Student: The target is the nattectin-like galactose-specific lectin of Thalassophryne amazonica: MKLCSDHCCARCPYGWIRYGNRCYMFFYQQMTWAQAERYCTHRGGNLASIPDDGVLDFLRGYVYRVTGAYRQVWLGGHDAVEEGIWMWSNGDRFYFKKWAKGQPNNGGRGEHCMEMNYKGQYVNDTCCGQRRHFFCARNL

The starting binder is a nanobody, numbered sequentially rather than by an antibody scheme: EVQLVESGGGLVQAGESLRLSCAASGSISSFSKMGWYRQPPGKQREGVAAILSDGFALYAESVKGRFAISKANAKNTVYLQMNSLRPEDTAVYYCKVVLSRASYWGQGTQVTVSS

In silico complex, binder last:
Amino acid sequence: MKLCSDHCCARCPYGWIRYGNRCYMFFYQQMTWAQAERYCTHRGGNLASIPDDGVLDFLRGYVYRVTGAYRQVWLGGHDAVEEGIWMWSNGDRFYFKKWAKGQPNNGGRGEHCMEMNYKGQYVNDTCCGQRRHFFCARNL
Amino acid sequence: EVQLVESGGGLVQAGESLRLSCAASGSISSFSKMGWYRQPPGKQREGVAAILSDGFALYAESVKGRFAISKANAKNTVYLQMNSLRPEDTAVYYCKVVLSRASYWGQGTQVTVSS
Repeated sequence: MKLCSDHCCARCPYGWIRYGNRCYMFFYQQMTWAQAERYCTHRGGNLASIPDDGVLDFLRGYVYRVTGAYRQVWLGGHDAVEEGIWMWSNGDRFYFKKWAKGQPNNGGRGEHCMEMNYKGQYVNDTCCGQRRHFFCARNL
Repeated sequence: EVQLVESGGGLVQAGESLRLSCAASGSISSFSKMGWYRQPPGKQREGVAAILSDGFALYAESVKGRFAISKANAKNTVYLQMNSLRPEDTAVYYCKVVLSRASYWGQGTQVTVSS
């Protein structure tokens, strides 16, 4: 029976790491949220969405392993179109609920973009013009 | 003080296009965000599209692929190109600008899409 034609044979492009049915790539370069999103879309992806806790744990662990710290990293979440209405830049349905304690608080003044590793732990909203490392994600 | 002058609204039939303009008056060197909101009849105002200071555009799901936000930096003007209009797009459309710690709203322009 020949059957290496399904997901078990799919591979991510060089430099991308597989988790589940998606490929991820960490970039140490620090960019604004929009610059990072454009960088990801140029490579066929988007800033990473977090569909479940497993993905969040994977991304956090990867950043720690490769950099030695839980560094602040852009993810694809934003509420720039309407404050309080969160969306993923890749169009995934937004079910995420694991905000850092007291977040999102929209610091009152244009904090519309999602970062992970706020205070070394969870996810926070912050000003989209800040510069952060970032994760891109793409489908297999 | 920033004044916003909206234009381009009107009555169109379903499937047609309109282009809204929002010209900002006054001296603004940069803004953190500009956007379009709409208030359908009998409903609360809702966000439609936003453009960040570096020109990156974001959309509500209901308009993605049909509407396009853009800006002309030299003119301090933001545009909303609305294609494939539907009766559900009928609303008063408002321009909003965010400068540092202040937001400014336009007076609104009516868009009516007949079936």

How does it sit?

Tutor: Mainly on its CDR2. Binder Phe56 rests against target helix residues Trp33, Ala34, Glu37 and Arg38, and binder Leu58 against target Trp33 and His78. In CDR1, Lys33 hydrogen-bonds to the backbone of target Ala80, while the backbone of framework Gly47 bonds to target Glu82. All structures and binding effects here are predictions, not measurements.

Student: What does D54N in CDR2 do?

Tutor: Binder Asp54 grazes target Thr32, Ala34, Gln35 and Arg38. Predicted affinity is far lower, with no reliable pose. Losing a charge near Arg38 might matter in this particular loop, but such light contacts explain little.

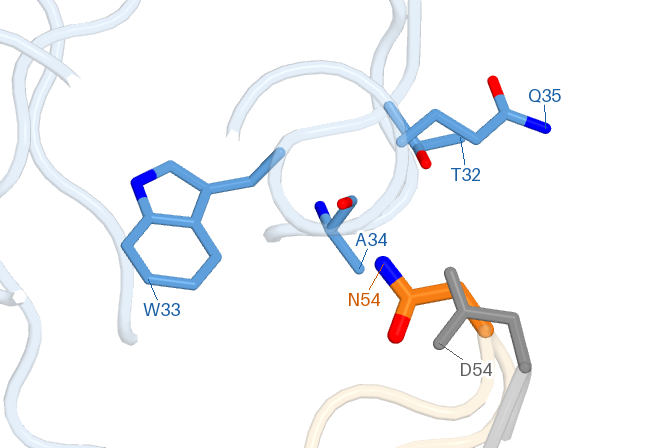
D54N overlaid on the starting pose, with the old side chain gray, the new orange, and target Thr32, Trp33, Ala34 and Gln35 blue. Throughout, dashed lines are the polar contacts of just the one model drawn; the description keeps to bonds found in a majority of the models.

Student: And F56Y with L58D?

Tutor: Both original residues lean on target Trp33. Predicted binding is greatly reduced, and the placement is uncertain. Burying aspartate against an aromatic ring is probably costly, though tyrosine's added hydroxyl could contribute.

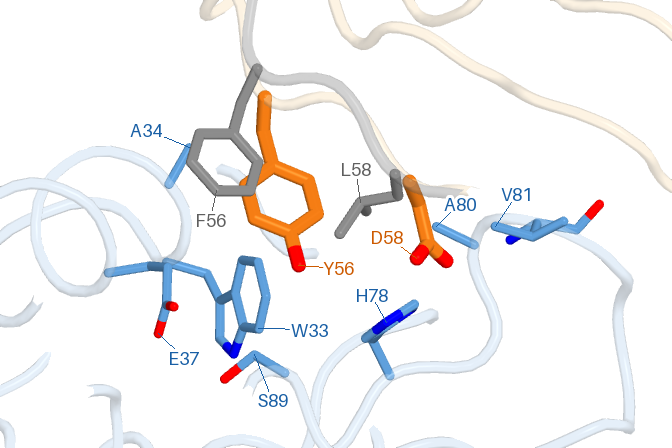
F56Y and L58D overlaid on the starting pose, near target Trp33, Glu37 and His78.

Student: What about L52F, S53N and F56L?

Tutor: In CDR2, Leu52 skims target Ala34 and Ala80, Ser53 has no lasting contact, and Phe56 lies on the helix. Predicted binding is improved, making this mutant the reference, the design we build on and compare with. Binder Phe52 now presses on target Trp33, Ala34 and Ala80, while binder Leu56 keeps the helix contacts and Asn53 stays free. Binder Ala50 also meets target Val81, and binder Asp54 settles on target Ala34, with a backbone hydrogen bond to Arg38. Relocating the ring may seat the loop better, but no single change can take the credit.

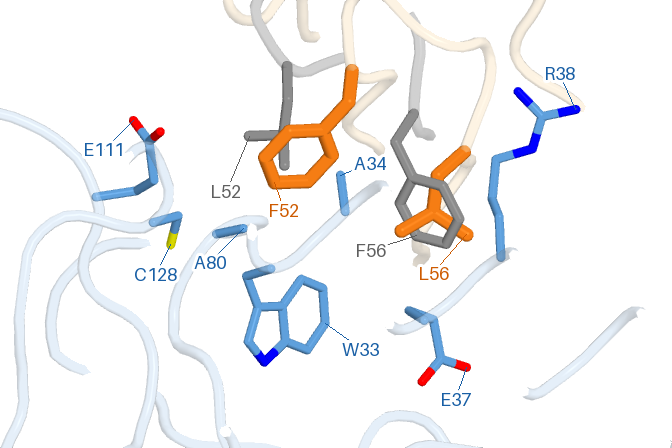
F56L and L52F beside target Trp33, Ala34, Arg38 and Ala80.

Student: How do K33T, D54S and L56I fare?

Tutor: Binder Lys33 bonds to target Ala80 and forms a salt bridge with Glu111; binder Asp54 and Leu56 hold the helix. The trio is predicted to diminish binding sharply, leaving no dependable pose. Disturbing both patches together may be too much.

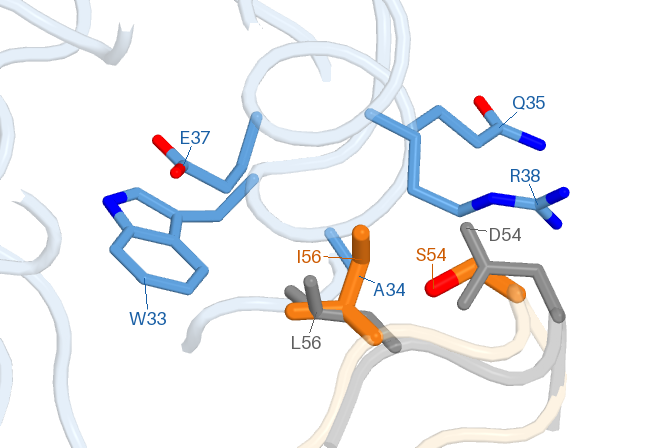
L56I and D54S overlaid on the reference pose, by target Trp33, Ala34 and Arg38.

Student: And K33H with L56F?

Tutor: These replace the lysine paired with target Glu111 and the leucine on the helix. Predicted affinity is much lower, without a convincing pose. Rings at both binder positions 52 and 56 may crowd each other, though neither change is isolated.

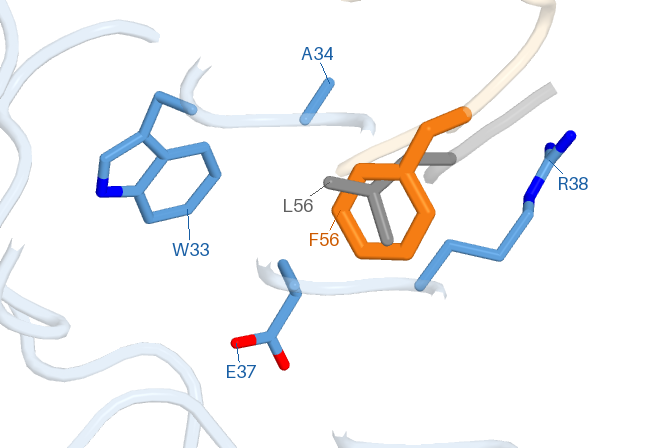
L56F beside target Trp33, Ala34, Glu37 and Arg38.

Student: What of D54M, G55K and L58I?

Tutor: Binder Asp54 touches target Ala34 and Arg38, binder Gly55 brushes that arginine, and binder Leu58 covers target Trp33 and His78. Predicted binding is severely reduced, and no clear pose emerges. Lysine could repel the arginine or restrict the turn, and isoleucine branches closer to the backbone than leucine.

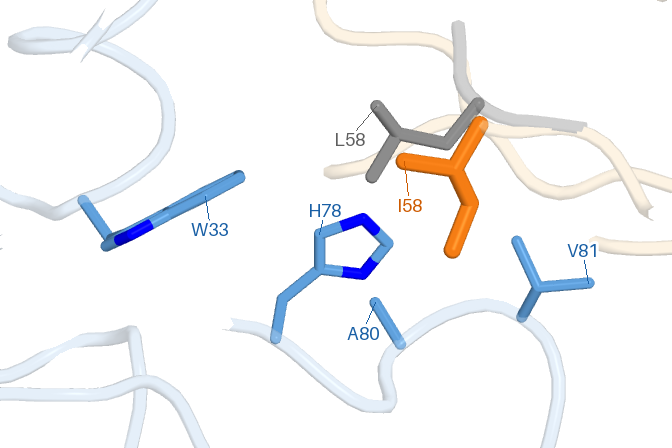
L58I overlaid on the reference pose, near target Trp33, His78, Ala80 and Val81.

Student: And L56A, L58F and Y59F?

Tutor: Both leucines touch target Trp33, while binder Tyr59 lightly meets target Val81 and Met87. Predicted affinity is far lower, with the placement unresolved. Shrinking one leucine and enlarging the other plausibly spoils the fit around the tryptophan.

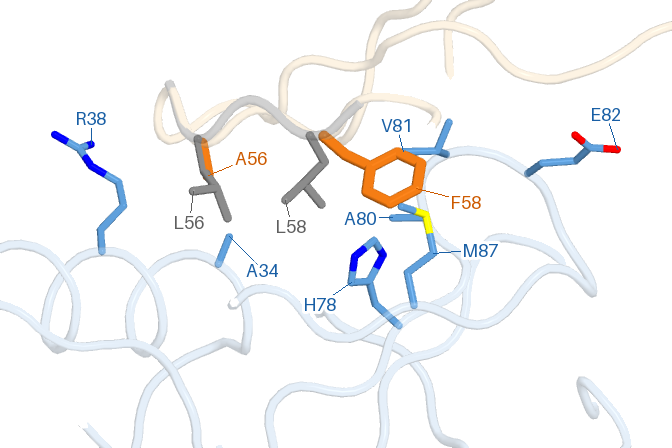
L56A and L58F overlaid on the reference pose, near target Ala34, Arg38, His78 and Val81.

Student: What does L58Y do alone?

Tutor: It replaces the leucine against target Trp33 and His78, and is predicted to diminish binding greatly. There is no trustworthy pose to inspect, but the site may lack room for a rigid, hydroxyl-bearing ring.

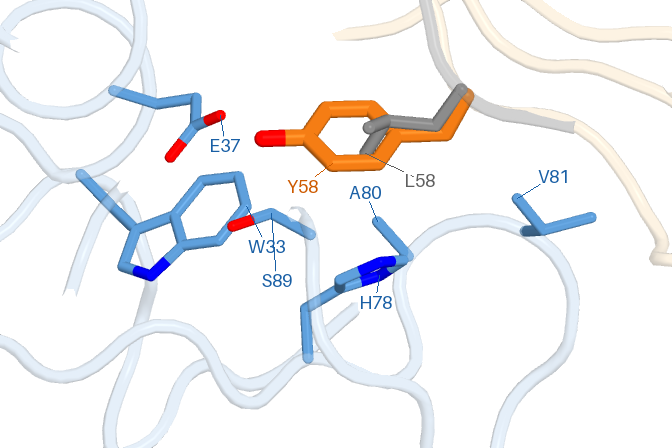
L58Y overlaid on the reference pose, by target Trp33, Glu37 and His78.

Student: And A50S?

Tutor: Ala50 in CDR2 sets its methyl group against target Val81. Predicted binding is strongly reduced, with no settled pose. A hydroxyl buried there would probably give up water without finding a new hydrogen-bond partner.

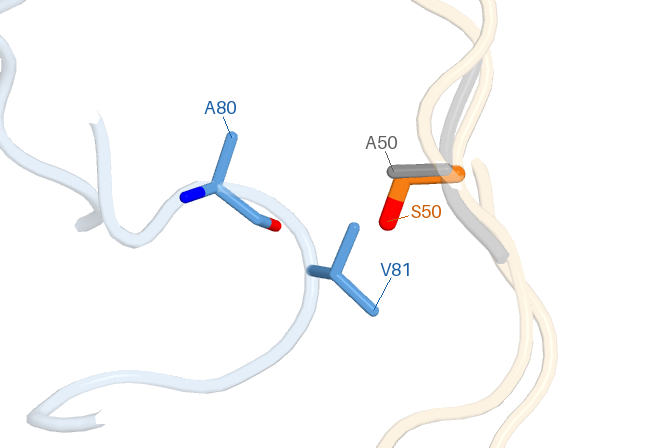
A50S overlaid on the reference pose, beside target Ala80 and Val81.

Student: How about K33V, D54E and L56F?

Tutor: The old residues link the binder to target Ala80, Glu111 and the helix. Predicted affinity is much lower, and the nanobody docks differently: its Val33 meets target Val66, its Glu54 target Met25 and Phe27, and its Phe56 target Tyr28 and Gln29. The move suggests that the original site no longer fits.

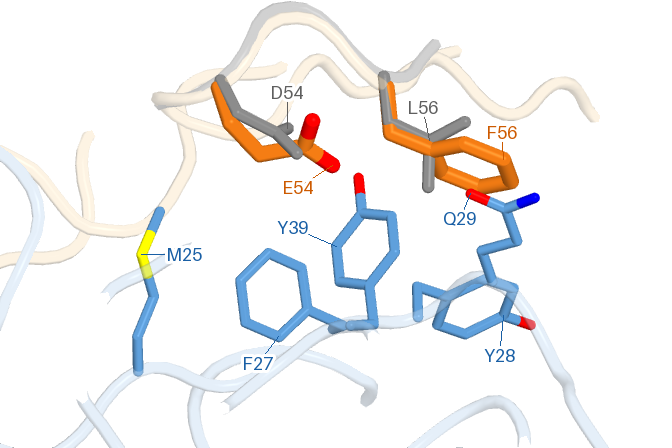
D54E and L56F with the reference binder overlaid on the mutant's pose, near target Met25, Phe27, Tyr28 and Gln29.

Student: And A50L, D54E and Y59L?

Tutor: Binder Ala50 and, faintly, Tyr59 touch target Val81, while binder Asp54 sits on the helix. Predicted binding is greatly reduced, and the pose is unreliable. Leucine may overfill alanine's space, although the other changes cloud the cause.

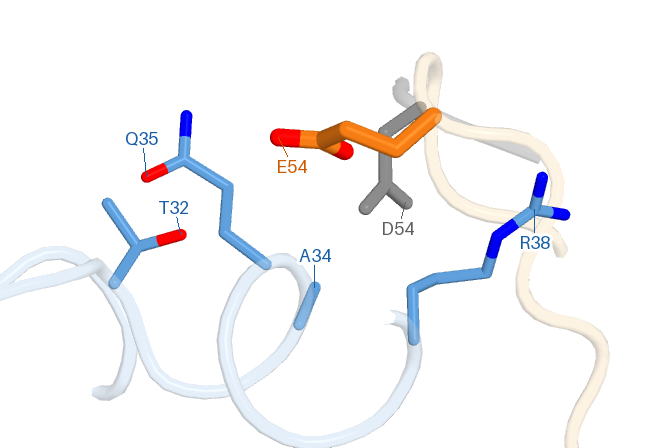
D54E beside target Thr32, Ala34, Gln35 and Arg38.

Student: What happens with F52M?

Tutor: Binder Phe52 spans target Trp33, Ala34 and Ala80. Predicted affinity is lower. Methionine keeps only Ala34, suggesting that a broad ring bridges helix and loop better than a flexible chain.

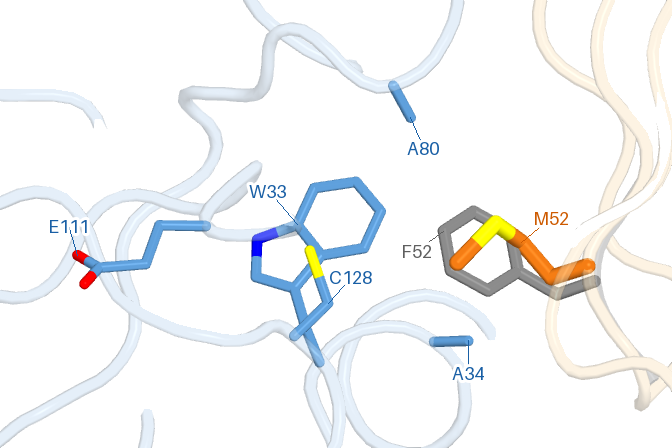
F52M among target Trp33, Ala34, Ala80, Glu111 and Cys128.

Student: And D54F?

Tutor: Binder Asp54 rests on target Ala34 and bonds through its backbone to Arg38. The change is predicted to diminish binding markedly. Phenylalanine keeps that bond but lies on target Gln35; binder Phe52 and Leu56 both lose target Trp33, and the leucine also loses target Arg38. The bulk seems to pry the loop away.

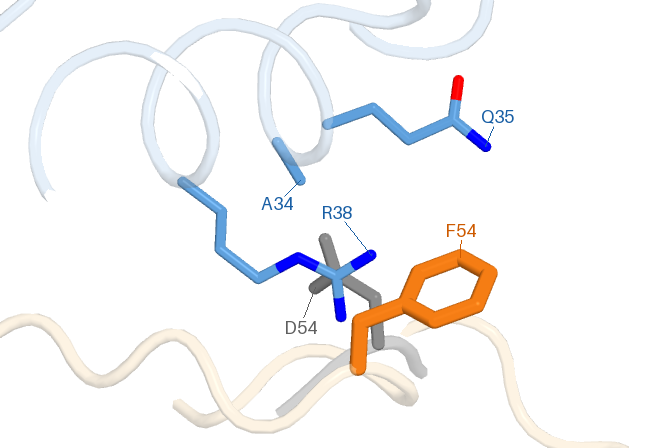
D54F beside target Ala34, Gln35 and Arg38.

Student: What about D54N on the current reference?

Tutor: The aspartate starts with those same contacts at target Ala34 and Arg38. This time predicted affinity is higher, and the mutant becomes the reference. Binder Asn54 keeps both and adds a hydrogen bond to the backbone of target Ala34, probably because its amide can donate where aspartate cannot. The opposite result in the starting design suggests that this depends on how the neighbouring residues seat the loop.

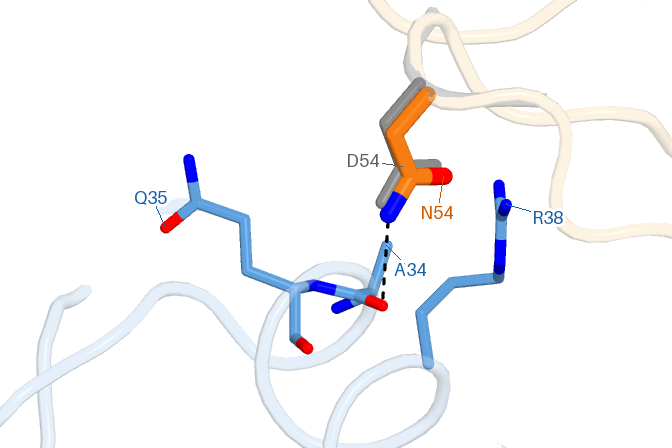
D54N beside target Ala34, Gln35 and Arg38.

Student: And K33H with N54E?

Tutor: Binder Lys33 engages target Ala80 and Glu111, and binder Asn54 target Ala34 and Arg38. The pair is predicted to boost binding, giving a new reference. Binder His33 nestles against target Ala80 and His112. Binder Glu54 hydrogen-bonds to target Thr32, keeping the Ala34 packing and the backbone bond to Arg38. Framework Tyr37 shifts its hydrogen bond from the backbone of target Val81 to that of Glu83 and leans on Glu82, while binder Ala50 gains target Ala80. Both new residues appear in earlier unfavorable combinations, so their benefit probably depends on context, and neither earns the credit alone.

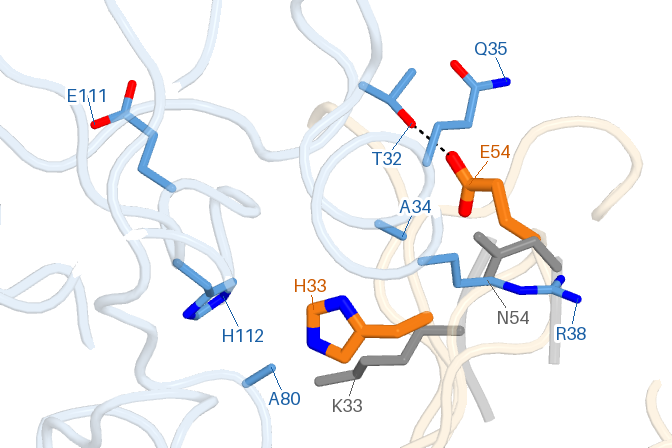
N54E and K33H with target Thr32, Ala34, Arg38, Ala80, Glu111 and His112.

Student: What does L99F do?

Tutor: Leu99 in CDR3 only just reaches target Gly110. Predicted binding is essentially unchanged, so leucine stays. The ring merely brushes target Arg109 and Gly110, and binder Leu56 loses target Arg38. Position 99 appears too peripheral to add much.

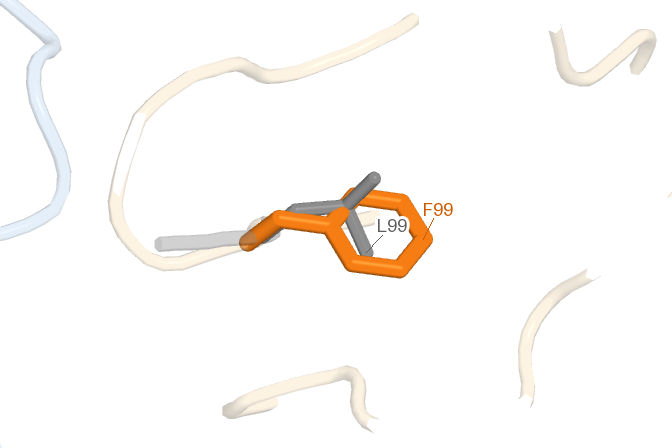
L99F, with no target residue near enough to draw.

Student: And A50V?

Tutor: Binder Ala50 fits against target Ala80 and Val81. Predicted affinity is far lower. Valine touches both, but binder His33 loses target Ala80 and His112, and binder Tyr37 loses its bond to target Glu83. The extra methyl groups probably wedge the surfaces apart.

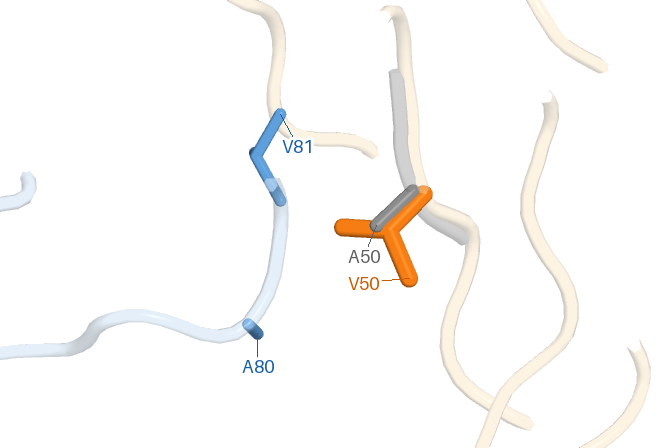
A50V beside target Ala80 and Val81.

Student: Which design comes out best overall?

Tutor: The one carrying K33H, L52F, S53N, D54E and F56L, with a confidently modelled interface and far higher predicted affinity than the start: EVQLVESGGGLVQAGESLRLSCAASGSISSFSHMGWYRQPPGKQREGVAAIFNEGLALYAESVKGRFAISKANAKNTVYLQMNSLRPEDTAVYYCKVVLSRASYWGQGTQVTVSS

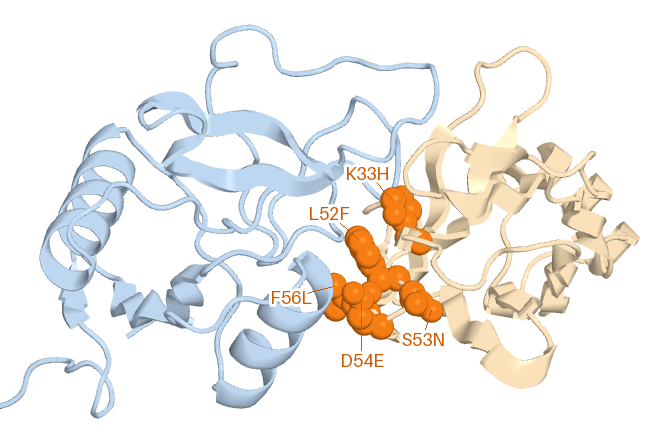
The whole final complex, with the target pale blue, the binder pale orange and the side chains that differ from the start as orange spheres.

Student: So what does this target want from a binder?

Tutor: The predictions favor closely fitted hydrophobic side chains around target Trp33. That means leucines at binder positions 56 and 58, and an aromatic ring at 52, which in the final design also reaches target Cys113 and Cys128. Binder position 50 suits small, nonpolar alanine. With that core in place, position 54 favors a hydrogen-bonding side chain: asparagine, or glutamate alongside binder His33. Polar contacts complete the interface, from binder Tyr37 and Gly47 to target Glu83 and Glu82, plus a salt bridge from binder Lys96 to target Glu83.

They disfavor extra bulk or a hydroxyl at binder position 50, methionine at 52, phenylalanine at 54 and tyrosine at 58. Replacing binder Leu56 also looks risky, though that evidence comes only from combined changes.